Side-chain swaps in a minibinder against H+-ATPase subunit F

The target was H+-ATPase subunit F/Vma7 from Intrasporangiaceae, possibly a single domain of the protein. Its site was a largely nonpolar surface formed by strands, a neighboring helix and a proline-rich tail. All structures and effects on binding were computed estimates, and none was tested experimentally.

Target sequence: MAVAASHQVVAIGSEAEVAGFVLAGVRVVSAATASGTRQTWDELPAEVAVVVLTPQAAADLGDARWSPRAPLSVVLPTSGPPDPLPGPGEEGAGG

Starting binder, a helical design of 93 residues: SEEAALIALLIVMIQALFSGDDEAFDNAMRVLFAFIERFSPSSGIRMIKIIKKELKKYYKKSKSPERRKKIKEFIKFLDELEEELERKKKELQ

In the starting model, binder helices 1 and 2 lay across the target's Phe21, Val50, Leu72, Val74 and Pro77. Each round applied its swaps to the running best, initially the starting design. Swapped residues always belong to the binder, and the residues they contact to the target.

Round 1. Q15I/N27Q changed Gln15 in helix 1, which lay against Pro77 and hydrogen-bonded to the Asp83 backbone, and Asn27 in helix 2, which bonded to the Val75 backbone. The variant was predicted to bind far less avidly than the running best and was discarded. It could not be placed reliably on the target. Short, branched isoleucine may have lacked the reach of Gln15, although the swaps were not separated.

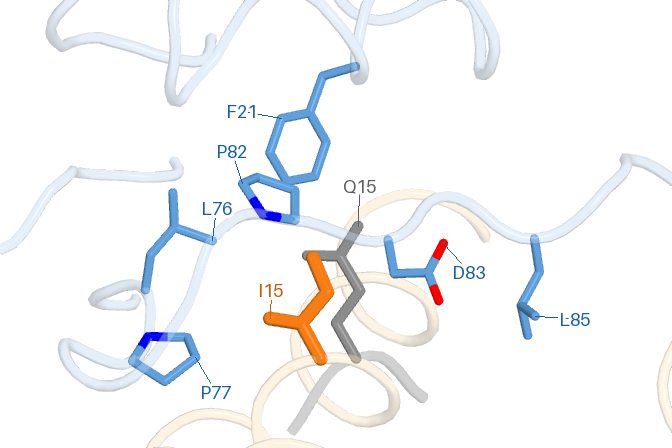
Q15I near target Phe21, Leu76, Pro77 and Asp83, with the old side chain gray, the new one orange and target residues blue. Throughout, dashed lines are the polar contacts of just the one model drawn; the text goes by what most predictions agree on, which may be fewer bonds.

Round 2. N27Q/F35Y altered Asn27, the partner of the Val75 backbone, and Phe35 in helix 2, which rested on Ala49 and Val50. After these swaps, the predicted affinity was higher, and the variant became the running best. Gln27 kept the hydrogen bond and added packing against Val74 and Val75, Tyr35 extended its contacts to Leu72, and binder Ala16 met Pro77. Either slightly larger side chain could have helped by covering more nonpolar surface. The result also pointed to Q15I as the likelier problem in round 1.

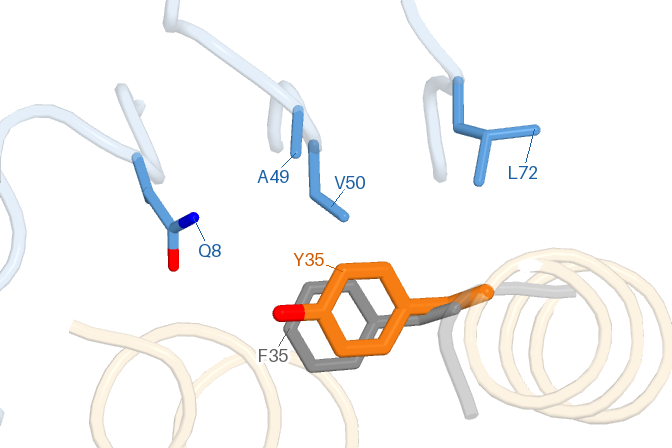
F35Y with target Gln8, Ala49, Val50 and Leu72.

Round 3. I11V/D21E involved Ile11 in helix 1, against target Phe21, and the binder's loop residue Asp21, which touched Pro77 and bonded to the Thr78 backbone. In the model, the mutant looked about level with the running best and was not kept. Val11 still reached Phe21, while Glu21 retained the aspartate's contacts and added hydrogen bonds to Thr78 and Ser79. These bonds may have done little more than replace bonds to water, or offset a small loss at position 11.

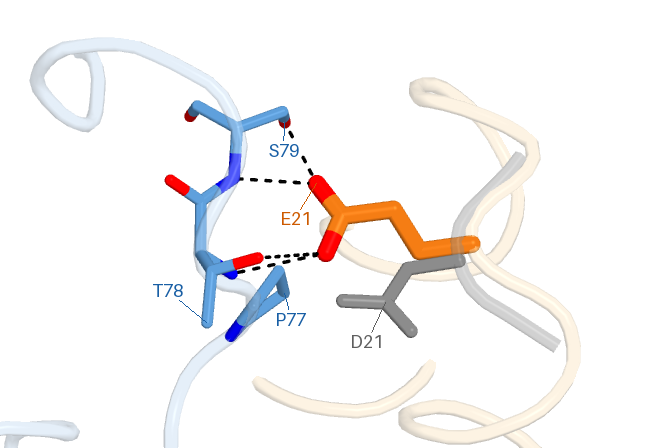
D21E with target Pro77, Thr78 and Ser79.

Round 4. V12T/A34G replaced Val12 in helix 1, nestled among Phe21, Val74 and Leu76, and Ala34 in helix 2, which touched Leu72. Under these swaps, the computed affinity moved sharply downward, and they were dropped. No dependable binding arrangement emerged. Threonine would bring a hydroxyl into a hydrophobic patch, and glycine would remove a contacting methyl group and loosen the helix, so either could have been responsible.

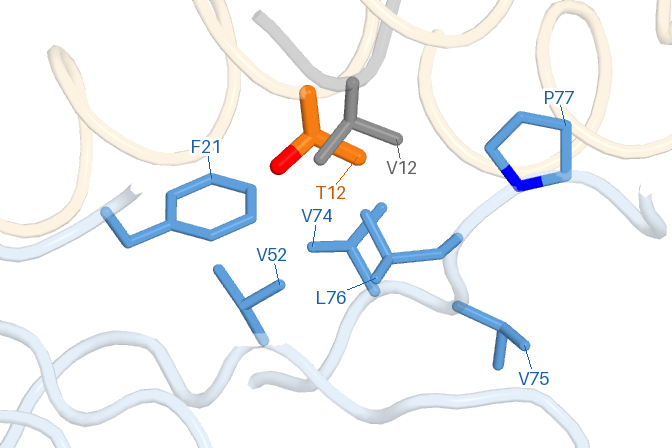
V12T, laid onto the earlier design's pose, with target Phe21, Val52, Val74 and Leu76.

Round 5. Q27D/A34P changed Gln27, which engaged Val74 and Val75, and Ala34, beside Leu72. With both swaps, the complex was expected to be much less stable, and the running best stood. Asp27 lost the backbone hydrogen bond and only grazed Val74, though Pro34 still met Leu72. The binder moved, gaining contacts with Val9 and Val50 but separating its Ala16 from Pro77 and its Tyr35 from Leu72. Aspartate cannot normally donate a hydrogen bond as an amide does, and proline probably distorted helix 2.

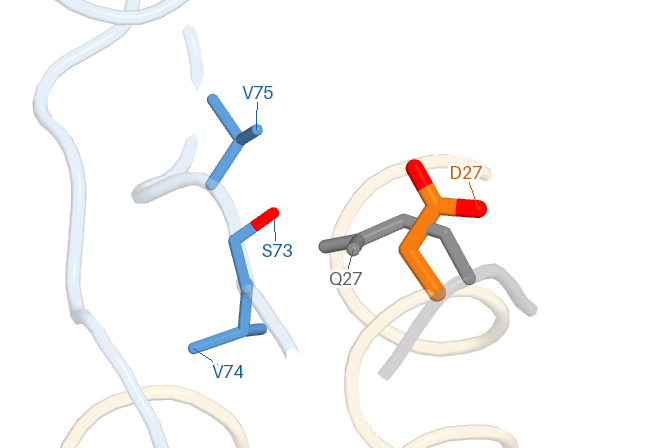
Q27D with target Ser73, Val74 and Val75.

Round 6. V31K/R38W altered two helix 2 residues: Val31, against Leu72 and Val74, and Arg38, against Leu72. The variant was predicted to bind much less avidly and was set aside. Modeling gave no trustworthy complex. A lysine charge on that nonpolar surface was a plausible cause, as was a rigid tryptophan in place of flexible arginine.

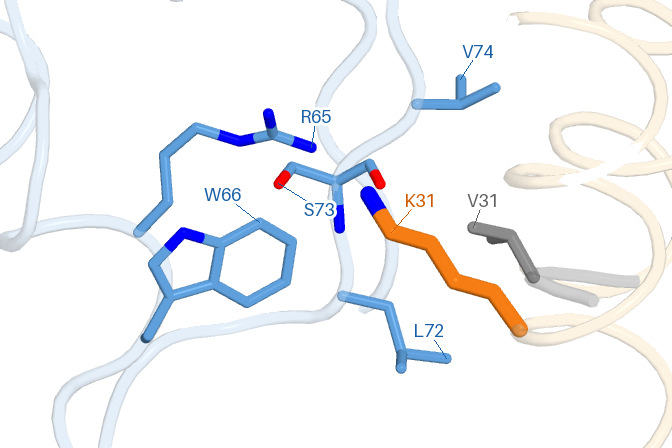
V31K, laid onto the earlier design's pose, with target Trp66, Leu72, Ser73 and Val74.

Round 7. E37R/F77T changed Glu37 in helix 2 and Phe77 in helix 4, neither of which had a lasting contact with the target. After these swaps, the modeled affinity was higher, and the variant became the running best. Neither new residue engaged the target either, so the contacts did not explain the gain. An indirect effect on the binder's fold or charge was possible.

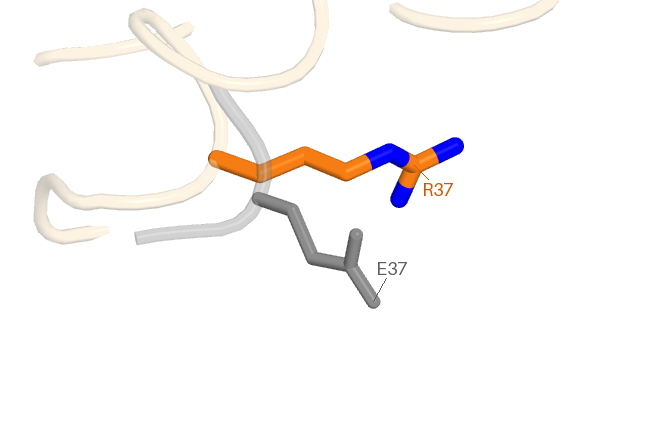
E37R, with no target residue close enough to be drawn.

Round 8. E2A/A5V lay at the start of helix 1, where Glu2 had no persistent partner and Ala5 brushed Val9 and Val50. The mutant looked equivalent to the running best in predicted binding and was not retained. Val5 sat more firmly on both valines, and Ala2 skimmed His7. As the binder repositioned, its Ala8 gained Val9 and its Tyr35 and Phe39 engaged His7, but Tyr35 left Val50. Gains and losses apparently canceled.

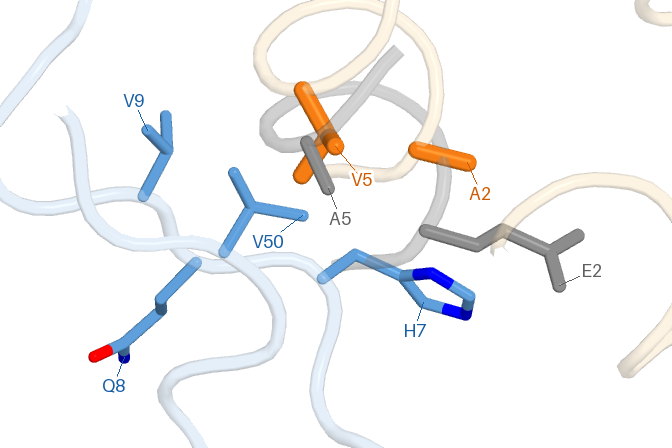
A5V and E2A with target His7, Gln8, Val9 and Val50.

Round 9. A8Y/K63R replaced Ala8 in helix 1, in light contact with Val9, Phe21, Val26 and Val52, and Lys63, a loop residue with no stable partner. Under these swaps, the predicted affinity fell steeply, and both were abandoned. The binder found no convincing position. Since K63R was conservative, the likelier cause was a tyrosine ring too large for the space around Ala8.

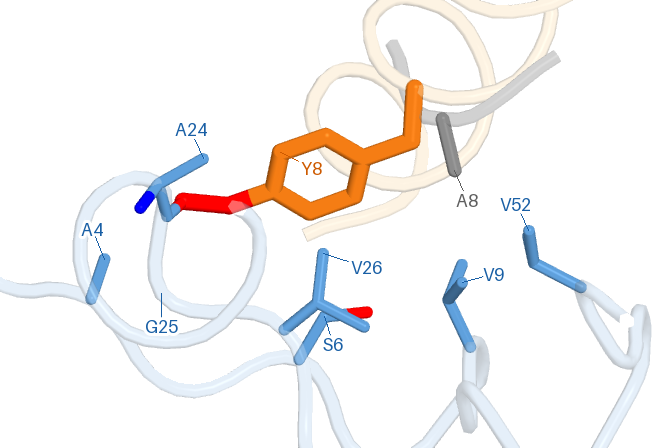
A8Y with target Val9, Ala24, Val26 and Val52.

Round 10. I14V/A24E changed Ile14 in helix 1, which had no regular target contact, and the binder's Ala24 in helix 2, which rested on Pro77. With these swaps, the complex was expected to be far less stable, and the variant was dropped. Val14 remained out of contact, and Glu24 only brushed Val75 and Pro77. The binder was displaced, its Ala16 and Asp21 losing Pro77 and Asp21 also losing the Thr78 bond. The larger, charged glutamate probably pried this region open.

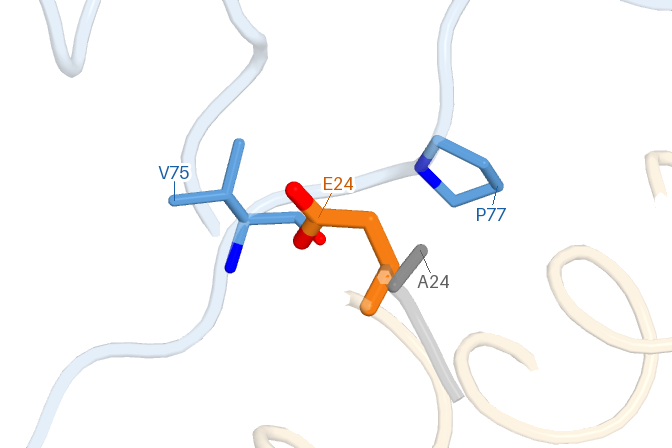
A24E with target Val75 and Pro77.

Round 11. E3A/Q15M altered Glu3 in helix 1, which lacked a consistent partner, and Gln15, which engaged Pro77 and the Asp83 backbone. The variant was predicted to bind about as well as the running best and was not adopted. Ala3 stayed clear of the target. Met15 gave up the hydrogen bond but lay against Phe21, Leu76 and Pro77. That bond therefore seemed dispensable when a long, flexible side chain supplied packing instead.

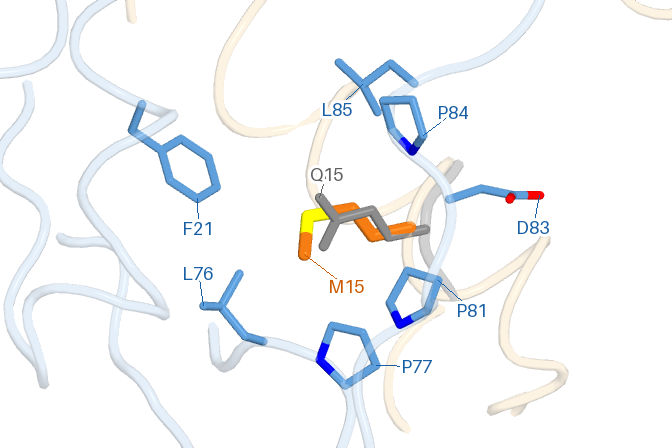
Q15M with target Phe21, Leu76, Pro77 and Asp83.

Round 12. Q15A/D21M replaced Gln15 and Asp21, which both touched Pro77 and bonded to the backbone at Asp83 and Thr78, respectively. After these swaps, the computed affinity was much lower, and neither was kept. No reliable complex was obtained. Neither new side chain could make those bonds, and alanine was presumably too small to compensate as Met15 had.

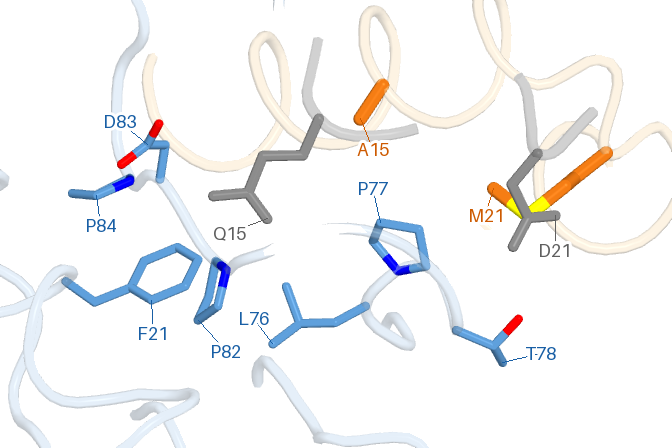
Q15A and D21M, laid onto the earlier design's pose, with target Pro77, Thr78 and Asp83.

Round 13. V12M/Q27S changed Val12, surrounded by Phe21, Val52, Val74 and Leu76, and Gln27, which touched Val74 and bonded to the Val75 backbone. In predicted binding, the mutant looked like a large step backward and was discarded. Its placement on the target was uncertain. Methionine may have overfilled a space suited to valine, and serine may have been too short to reach the backbone.

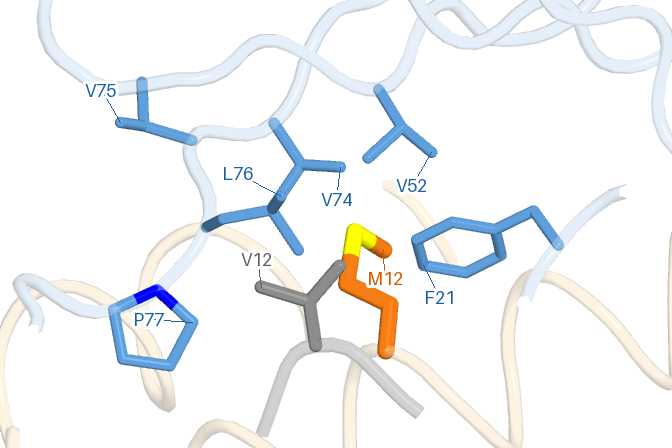
V12M with target Phe21, Val52, Val74 and Leu76.

Round 14. I11V/R38L involved Ile11, by then against Phe21, Pro84 and Leu85, and Arg38, against Leu72. Under these swaps, the modeled affinity moved far downward, and the running best was unchanged. Val11 lost Leu85, although binder Gln15 gained Pro84. Leu38 made no lasting contact, and binder Tyr35 also lost Leu72. Because I11V had been tolerated in round 3, albeit in another background, the loss of arginine's long side chain beside Leu72 was the stronger suspect.

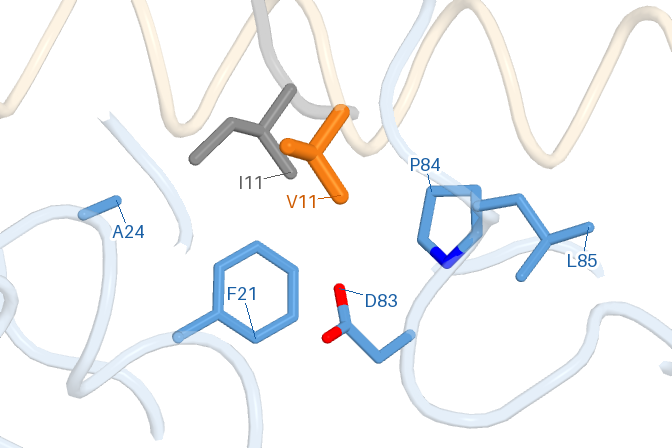
I11V with target Phe21, Pro84 and Leu85.

Round 15. F18L/S19A changed two helix 1 residues: Phe18, which grazed Gly94, and Ser19, which lightly touched Pro77, Ser79 and Gly80. With both swaps, the complex was expected to be about as stable as before, and they were not carried forward. Leu18 had no persistent partner, and Ala19 kept the same faint contacts. Both positions appeared peripheral.

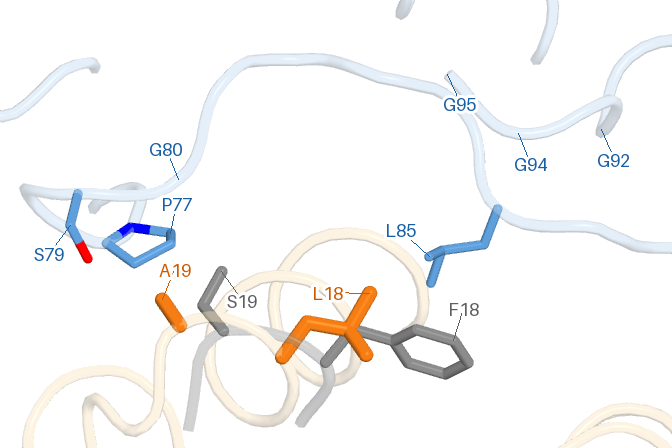
F18L and S19A with target Pro77, Ser79, Gly80 and Gly94.

Round 16. I7D/F18R replaced Ile7 in helix 1, which skimmed the target's Ala24, and Phe18, near Gly94. The variant was predicted to bind about as avidly as the running best and was not kept. Asp7 made no sustained contact, and Arg18 only brushed Asp83. Charges were probably tolerated because both positions lay at the rim, within reach of water.

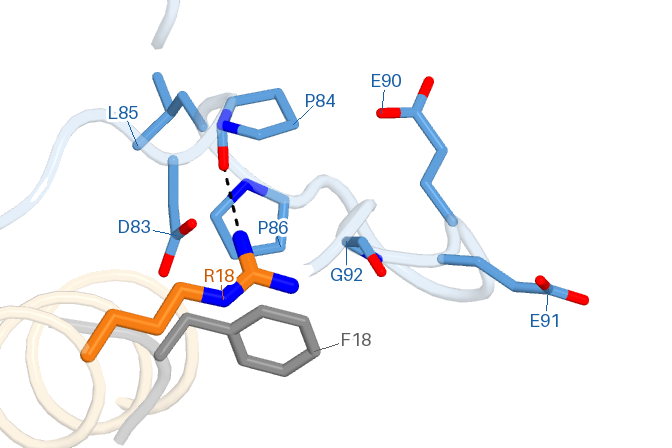
F18R with target Asp83, Pro84, Leu85 and Glu91.

The best design overall was that of round 7, carrying N27Q/F35Y/E37R/F77T. It was predicted to bind far better than the starting design, through a confidently modeled interface.

Final sequence: SEEAALIALLIVMIQALFSGDDEAFDQAMRVLFAYIRRFSPSSGIRMIKIIKKELKKYYKKSKSPERRKKIKEFIKTLDELEEELERKKKELQ

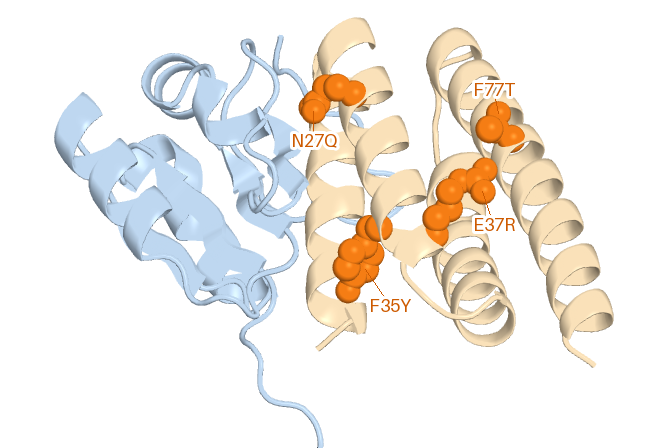
The final complex, with the target pale blue, the binder pale orange and side chains that differ from the start as orange spheres.

The predictions favored close-fitting nonpolar side chains at the center of the interface, though paired swaps left individual assignments tentative. Binder Leu9, Ile11, Val12 and Val31 covered the target's Phe21, Val50, Val52, Leu72, Val74 and Leu76, with small alanines at binder positions 8, 24 and 34. Tyr35 and the long Arg38 lay against target Leu72, while binder Lys57, Tyr58 and Lys61 met Pro88 in the tail.

Around this core, the models favored side chains that reached the target's backbone: glutamine at binder position 27 for Val75, aspartate or glutamate at 21 for Thr78, and glutamine at 15 for Asp83, unless methionine supplied packing instead. Arg37 and Thr77 of the binder were favored as a pair for no evident reason, and positions 2, 3, 5, 7, 18 and 19 tolerated the swaps tried. The predictions argued against bulk at 8 or 12, polarity at 12, charge at 24 or 31, short side chains at 15, aspartate or serine at 27, glycine or proline at 34, and leucine or tryptophan at 38.